The target is sporulation initiation phosphotransferase F from the Rhizobium/Agrobacterium group, possibly a single domain of it, and the binder is a nanobody.

Target sequence: MHEAGLTVLVVEDEPIIRFTLTDVLEEAGYTVLEASNVLEAVAIIGKVHTISAVVTDIDMPGGLSGIDLVHMLDTCQQHISVIVTSGGHAPDTLHLPADARFFSKPYHFDDIFFALRAGFAAKAKSASRKRLSRSGG

Starting nanobody: QVQLVESGGGLVQPGGSLRLSCAASRSISSGSAVGWYRQAPGKERESVASHRGGRLIEYADSVKGRFTISRDNAKNTVYLQMNSLKPEDTAVYYCTTLERDSPEPSWGQGTQVTVSS

Predicted starting complex, target first:
């Protein structure tokens, strides 16, 4: 999987975390878009069709949580790899879609890199299975 | 881990000014985000001013035009210049940074700002 130039959307209301994660991902070669809440994230996803992954905090104020975003992506944008982070820890993390990846805070940025690579590989594998299934017939 | 110490808080009348300082125990890299947060009694902590490795500065709507974040690399110090202070600005102000190799932000212990007649 070619990682350079892939687009990642970071959804995080804490500017310190959002800015640092964005800088780290940009240095790794990703194109990074930023949102500070779920509504901004949805607007960006609707306008930018090249997003390959979303990294979202679920503990955001504003009425909608990152969990709401994750379920929307699972329903409407299944090609997008999803990584979820949380400082809170309610059992509702057990309701995540099967292919979403979850990290409790604190996490290292290397964990995010590893999860992105794994998610891109899984999406490529799923696309290949669909192609082979249609071909085999 | 970097240690942060805030200073410069105090009691000030409405319309007054204060400059908060945040001394870091070592140089904060240009790629690290730095910021000021505040917490009033009974309220959640909120971001006041932040910048992203020196490229993007974000202010809370309630402080735009009145507060300025700045940095003196020679002194390992981050500043918050607060002008036209209002009673609503009363809070404990915290300095924070998140270094690239750290899993969580570093926080100072805070400095009290009280805006009252």
């Amino acid at each position: 999987m070619h990682e350079a130039g892939l687009t990642v959307l970071v959804v995080e209301d804490e500017p310190i975390i959002r800015f640092t994660l964005t800088d780290v991902l940009e240095e790794a070669g990703y194109t990074v878009l930023e949102a500070s809440n779920v509504l901004e994230a949805v607007a960006i996803i609707g306008k930018v069709h090249t997003i390959s992954a979303v990294v979202t905090d679920i503990d955001m104020p504003g009425g909608l949580s990152g969990i709401d975003l994750v379920h929307m992506l699972d329903t409407c944008q299944q090609h997008i790899s999803v990584i979820v982070t949380s400082g809170g820890h309610a059992p509702d993390t057990l309701h995540l879609p099967a292919d979403a990846r979850f990290f409790s805070k604190p996490y290292h940025f290397d964990d995010i890199f590893f999860a992105l690579r794994a998610g891109f590989a899984a999406k490529a594998k799923s696309a290949s299975r669909k192609r082979l299934s249609r071909s085999g017939g | 881990q970097v240690q942060l110490v805030e200073s410069g808080g105090g009691l000030v009348q409405p319309g007054g000014s204060l400059r908060l300082s945040c001394a870091a125990s070592r140089s904060i890299s240009s790629g690290s985000a730095v910021g000021w947060y505040r917490q009033a009694p009974g309220k959640e902590r909120e971001s006041v001013a932040s910048h992203r490795g020196g490229r993007l500065i974000e202010y809370a709507d309630s402080v735009k035009g009145r507060f300025t974040i700045s940095r003196d690399n020679a002194k390992n110090t981050v500043y918050l210049q607060m002008n036209s202070l209002k009673p609503e600005d009363t809070a404990v102000y915290y300095c924070t940074t998140l270094e690239r190799d750290s899993p969580e932000p570093s926080w100072g212990q805070g400095t009290q700002v009280t805006v009252s007649s």

The site comprised the target's helix from Pro15 to Glu27, flanked by Glu14, Glu34 and the Pro106–Phe109 stretch. Numbering is sequential along each chain, not by an antibody scheme. Nothing was assayed: all structures and effects on binding are predictions. Each mutant was built on the best design so far, the template.

## Mutant 1: S50V

Owing to S50V, the modelled complex strengthened. Ser50 in CDR2 had packed only against target Phe19, whereas valine also reached Pro15 and Ile16. A small, branched hydrocarbon probably suited this nonpolar patch better than a hydroxyl. Binder Leu56 loosened from Phe19, but the mutant became the template.

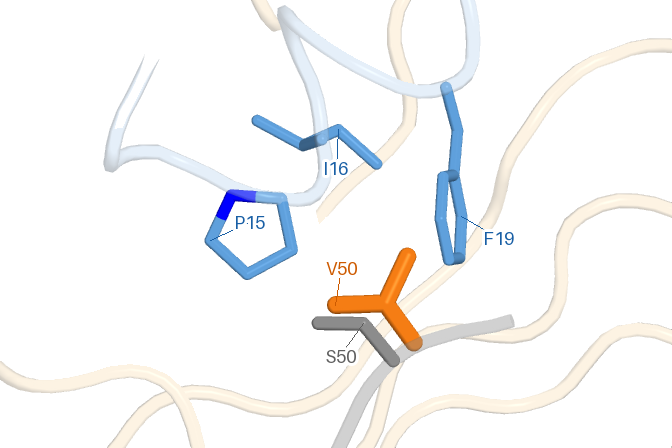
S50V beside target Pro15, Ile16 and Phe19, with the old side chain gray, the new one orange and target residues blue. The close-ups each come from a single predicted structure, whose polar contacts are dashed; the text goes by what most predictions agree on, which may be fewer bonds.

## Mutant 2: R52Y, T97I

Under R52Y and T97I, predicted affinity fell sharply. No reliable pose emerged. Arg52 in CDR2 had lain against target Phe19 and Thr22 and formed salt bridges with Asp23, Glu26 and Glu34, while Thr97 in CDR3 only grazed Ile16. Losing the charge is the likelier cause, though neither edit was tried alone.

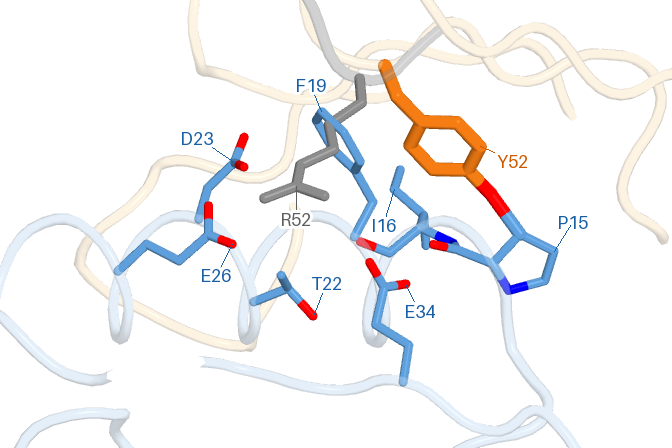
R52Y with target Phe19, Thr22, Asp23, Glu26 and Glu34.

## Mutant 3: G31A, P103R

Predicted affinity after G31A and P103R stood about level with the template's. In CDR1, Ala31 skimmed target Asp23 as glycine had. In CDR3, Arg103 kept proline's contacts with target Pro106 and His108 and added Tyr107, to no evident benefit. Neither edit was kept.

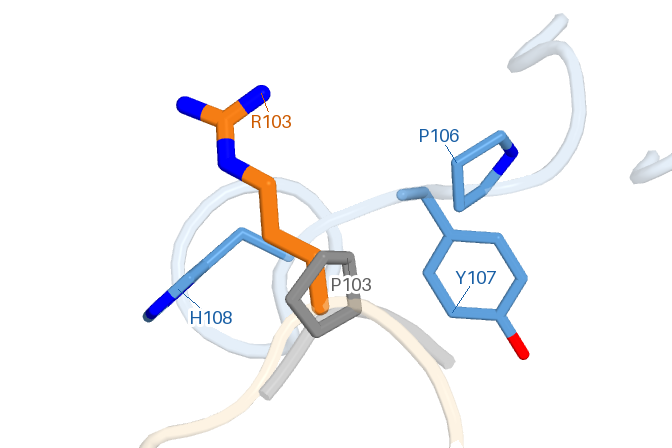
P103R with target Pro106, Tyr107 and His108.

## Mutant 4: V34I, T96R, L98R, P103L

Next to the template, the V34I, T96R, L98R, P103L variant was predicted to bind worse. In CDR3, Arg96 traded packing on target Ile16 for a salt bridge with Glu14, Arg98 left Ile16, Ile17 and Thr20 for Phe109, and Leu103 held His108 but lost Pro106. Binder residue 34 remained marginal. The new ion pair perhaps could not repay the lost nonpolar packing.

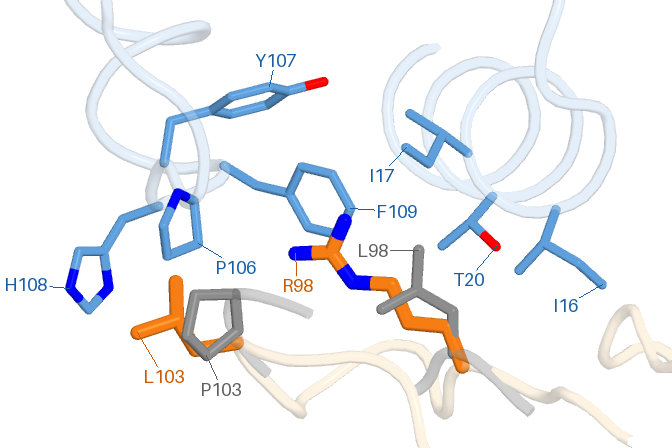
L98R and P103L with target Ile16, Ile17, Thr20, Pro106, His108 and Phe109.

## Mutant 5: V50S, E99D

Owing to V50S and E99D, the predicted complex weakened. Its pose was uncertain. Reverting Val50 removed the side chain covering target Pro15, Ile16 and Phe19, consistent with the first mutant. Glu99 in CDR3 had only brushed target Phe109, but shortening it may also have contributed.

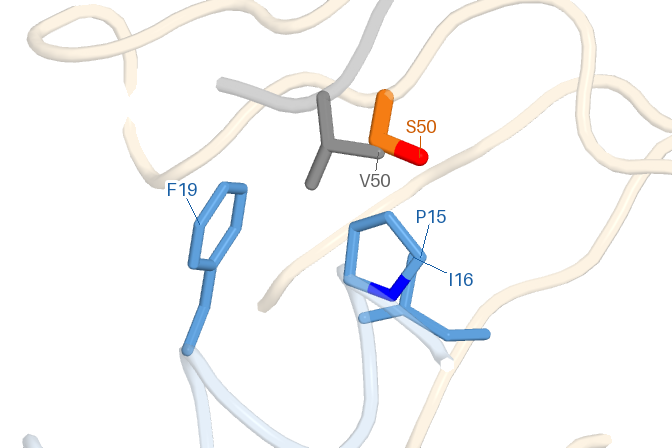
V50S with target Pro15, Ile16 and Phe19.

## Mutant 6: E58S

Under E58S, predicted affinity hardly moved. Serine at this CDR2 position kept target Phe19 but lost Pro15 and the salt bridge to Arg18. Elsewhere, binder Val50 lost some packing, while Arg52 gained a hydrogen bond to the Phe19 backbone. The Arg18 bridge seemed dispensable here, but the template stayed.

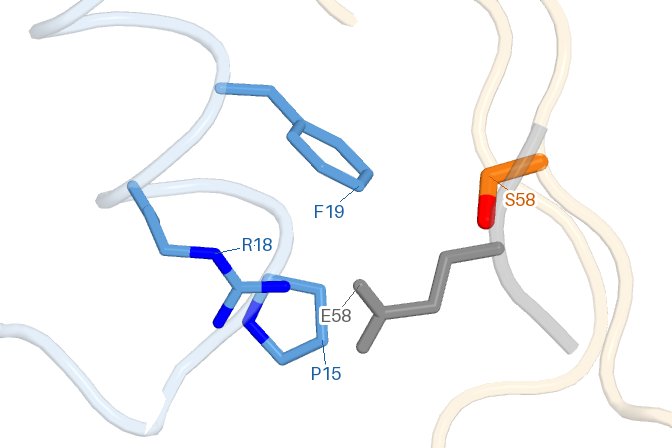
E58S with target Pro15, Arg18 and Phe19.

## Mutant 7: R100Y, P103W

Predicted affinity after R100Y and P103W stood far below the template's. The binder could not be placed reliably. Arg100 in CDR3 had rested on target Val24 and paired with Glu27, and Pro103 had lain against Pro106 and His108. Two bulky rings may have been more than this loop could accommodate.

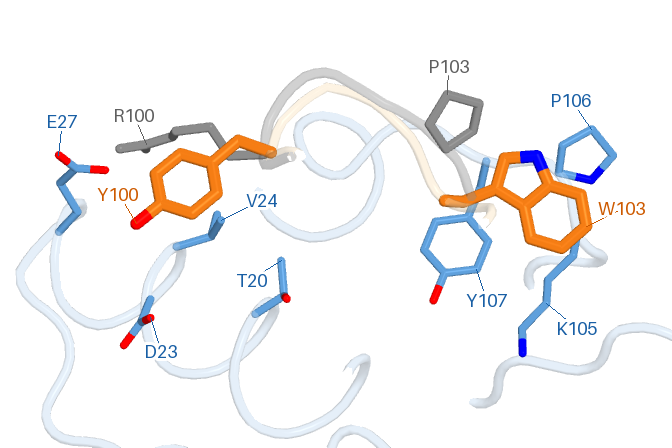
R100Y and P103W with target Val24, Glu27, Pro106 and Tyr107.

## Mutant 8: G31I, S32A, L56P, L98Q

Next to the template, the G31I, S32A, L56P, L98Q variant was predicted to bind better. Gln98 kept target Thr20 but gave up leucine's packing on Ile16 and Ile17. Binder Ile31 only grazed Asp23, and Ala32 and Pro56 made no lasting contact. Elsewhere, binder Pro105 settled onto Ile16 and Arg55 paired with Glu34. The edited residues' own contacts do not explain the gain, which may reflect loop shape. All four edits were carried forward.

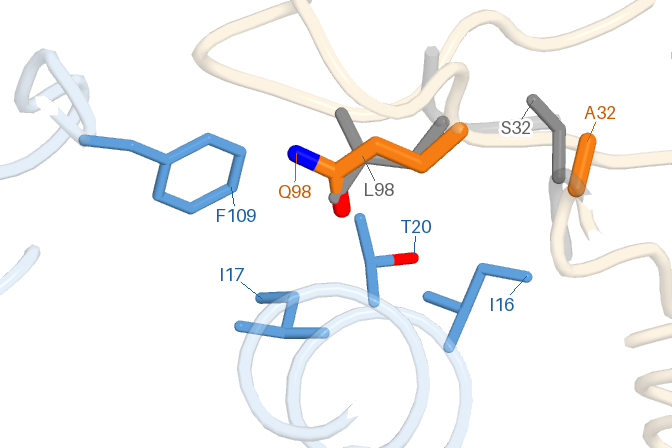
L98Q and S32A with target Ile16, Ile17, Thr20 and Phe109.

## Mutant 9: R55F, E104R

Owing to R55F and E104R, the modelled complex weakened. Arg55 in CDR2 had bridged target Glu26 and Glu34, whereas phenylalanine found no stable partner. In CDR3, Arg104 packed against target Pro106 just as glutamate had, which points to the lost salt bridges as the probable cause.

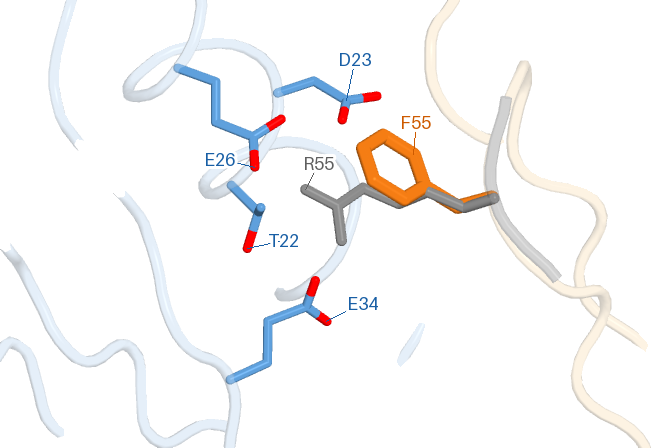
R55F with target Thr22, Asp23, Glu26 and Glu34.

## Mutant 10: A33H, V50F, R52Y, P105L

Under A33H, V50F, R52Y and P105L, predicted affinity dropped steeply. No dependable pose remained. Binder Ala33, Val50 and Pro105 had all fitted against target Ile16, the first two also against Phe19, so larger side chains plausibly crowded that patch. Arg52's bridge to target Asp23 was removed too, and the blame cannot be apportioned.

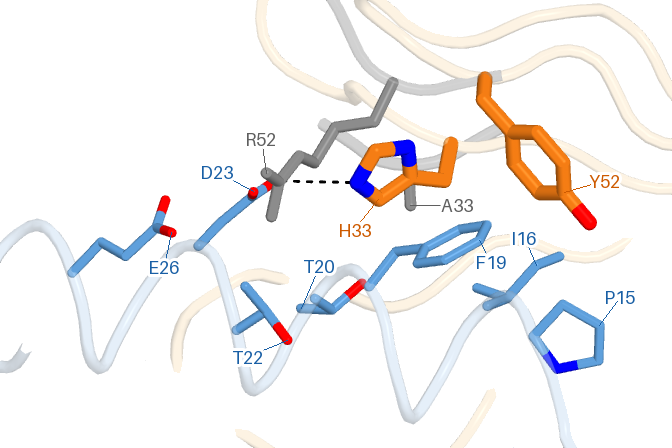
A33H and R52Y with target Ile16, Phe19, Thr20 and Asp23.

## Mutant 11: V50R, E58L, E99H, R100K

Predicted affinity after V50R, E58L, E99H and R100K stood far below the template's. The binder shifted, with Arg50 reaching target Asp23 but leaving Pro15, and Leu58 retaining only Phe19. His99 made no steady contact, and Lys100 lost arginine's hold on target Val24 and Glu27. A long, charged residue over the nonpolar patch may have forced the move.

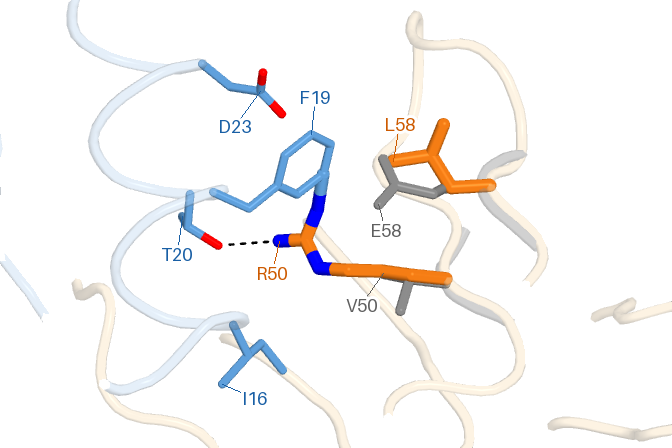
V50R and E58L with target Ile16, Phe19, Thr20 and Asp23, the old binder laid onto the new pose.

## Mutant 12: E58I

Next to the template, the E58I variant was predicted to bind worse. Isoleucine kept target Phe19 but lost Pro15 and the Arg18 bridge. Serine had shed the same contacts without penalty on an earlier template, so charge alone is an incomplete explanation. The branched shape or the changed background may have mattered.

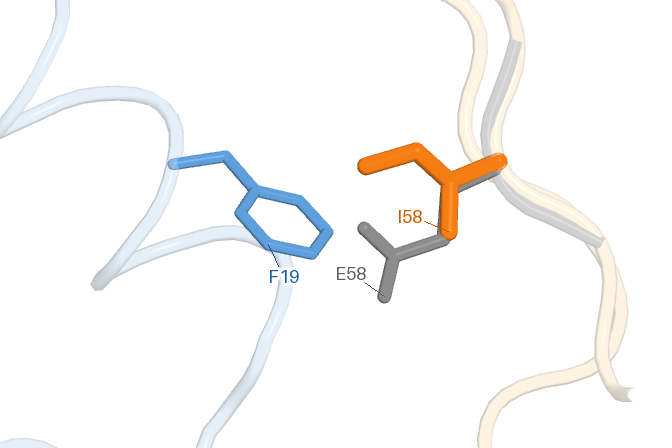
E58I with target Phe19, the old binder laid onto the new pose.

## Mutant 13: V34W, R100P

Owing to V34W and R100P, the predicted complex strengthened. Pro100 gave up the salt bridge to target Glu27 and packed on Thr20 and Val24. Trp34, like valine, scarcely reached target Ile16, yet CDR1 engaged more closely: Ile31 packed on Asp23 and Val24, and the Ala33 backbone hydrogen-bonded to Thr20. Either edit could have reseated the loops, and both entered the template.

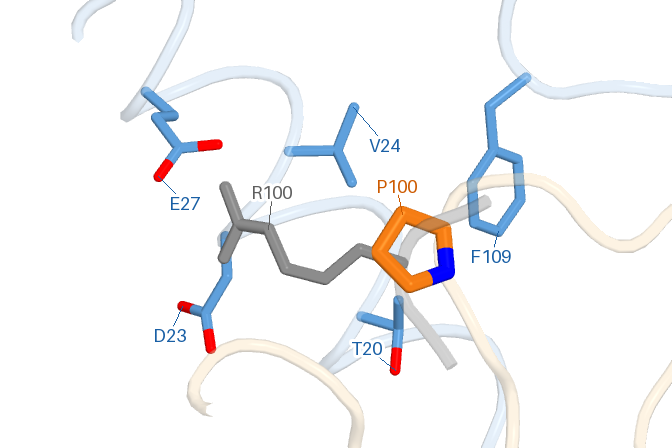
R100P with target Thr20, Asp23, Val24, Glu27 and Phe109.

## Mutant 14: Q98N, D101H

Under Q98N and D101H, predicted affinity fell sharply. Gln98 had by now spanned target Ile16, Thr20 and Phe109. The shorter asparagine kept Ile16 and a hydrogen bond to Thr20 but lost Phe109, while binder residue 101 went from skimming His108 to skimming Glu27. The pose shifted and the newly gained CDR1 contacts vanished, suggesting that they depended on CDR3's shape.

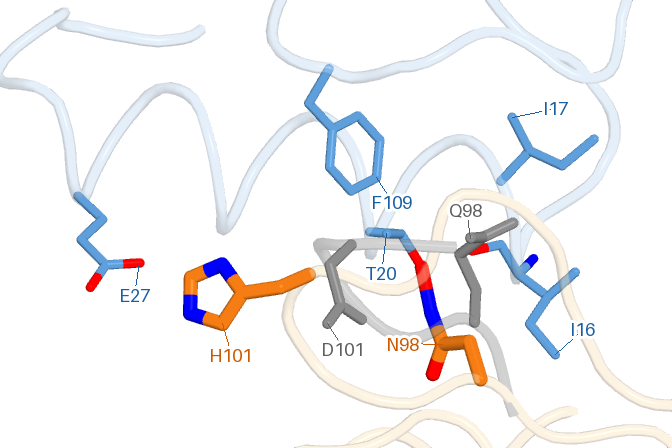
Q98N and D101H with target Ile16, Thr20, Glu27 and Phe109.

## Mutant 15: R55Y, P100G

Predicted affinity after R55Y and P100G stood far below the template's. There was no convincing pose. Tyrosine could not replace Arg55's salt bridges to target Asp23 and Glu26, and glycine removed the ring that had rested on Thr20 and Val24, probably loosening CDR3 as well.

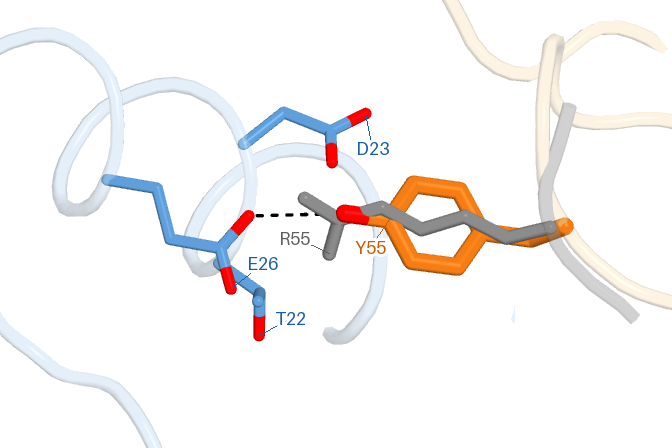
R55Y with target Thr22, Asp23 and Glu26.

## Mutant 16: I31K, V50Q, R52K, T97I

Next to the template, the I31K, V50Q, R52K, T97I variant was predicted to bind far worse. Its placement was unresolved. Polar side chains replaced binder Ile31 and Val50, which had covered target Val24 and the Phe19 patch respectively. Lys52 kept the charge but lacked the guanidinium that had bridged Asp23 and Glu34, while Thr97 had been peripheral. No single edit can be blamed.

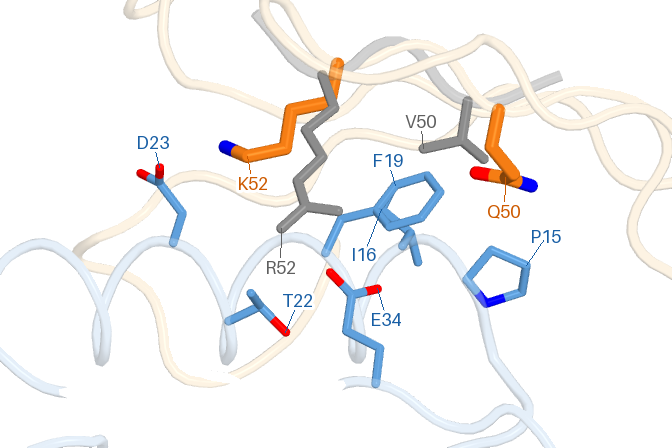
R52K and V50Q with target Pro15, Ile16, Phe19, Asp23 and Glu34.

## Mutant 17: P100D

Owing to P100D alone, the modelled complex weakened greatly. Aspartate lost proline's packing on target Thr20 and only grazed Val24 and Phe109, while binder Ile31 and Ala33 also lost packing. A carboxylate probably sat poorly beside nonpolar Val24 and the target's acidic Asp23 and Glu27.

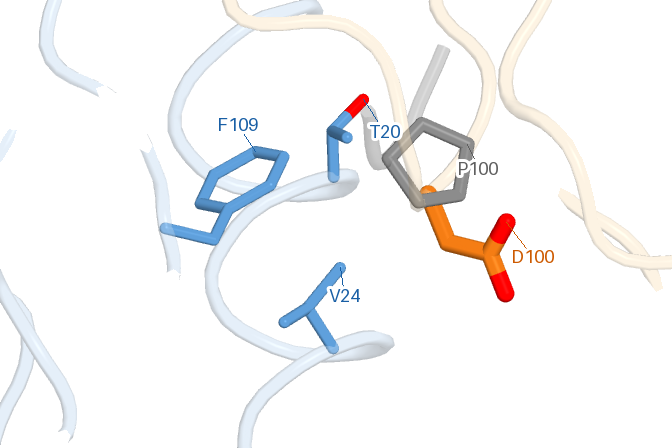
P100D with target Thr20, Val24 and Phe109.

## Mutant 18: P105K

Under P105K, predicted affinity dropped steeply. No trustworthy pose was found. Pro105 in CDR3 had packed on target Ile16, and a flexible, charged lysine presumably offered neither that compact nonpolar surface nor proline's backbone restraint.

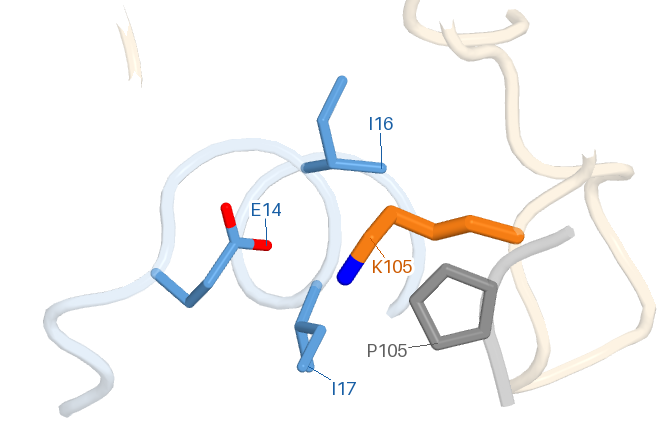
P105K with target Glu14, Ile16 and Ile17.

## What the target wants

The best design was mutant 13, carrying G31I, S32A, V34W, S50V, L56P, L98Q and R100P. It was predicted to bind far better than the start, with moderate confidence in its interface.

Final nanobody: QVQLVESGGGLVQPGGSLRLSCAASRSISSIAAWGWYRQAPGKERESVAVHRGGRPIEYADSVKGRFTISRDNAKNTVYLQMNSLKPEDTAVYYCTTQEPDSPEPSWGQGTQVTVSS

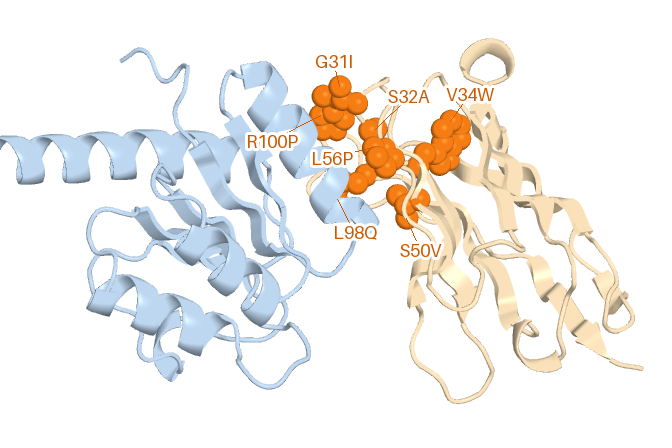
The final complex, with the target pale blue, the binder pale orange and side chains that differ from the start as orange spheres.

The predictions favor compact nonpolar residues over target Pro15, Ile16 and Phe19, supplied by binder Ala33, Val50 and Pro105. Further along the helix, they favor Pro100 and Ile31 against target Val24, with Gln98 spanning Ile16, Thr20 and Phe109. The target's acidic Asp23, Glu26 and Glu34 appear to want arginines at binder positions 52 and 55, although these were only ever replaced alongside other edits. Binder position 58 tolerated serine, and 103 seemed permissive toward arginine.

The predictions argue against bulky or polar residues at binder position 50, aromatics in place of the two arginines, aspartate at 100, lysine at 105 and isoleucine at 58. Extra salt bridges did not rescue designs that gave up close packing on the helix.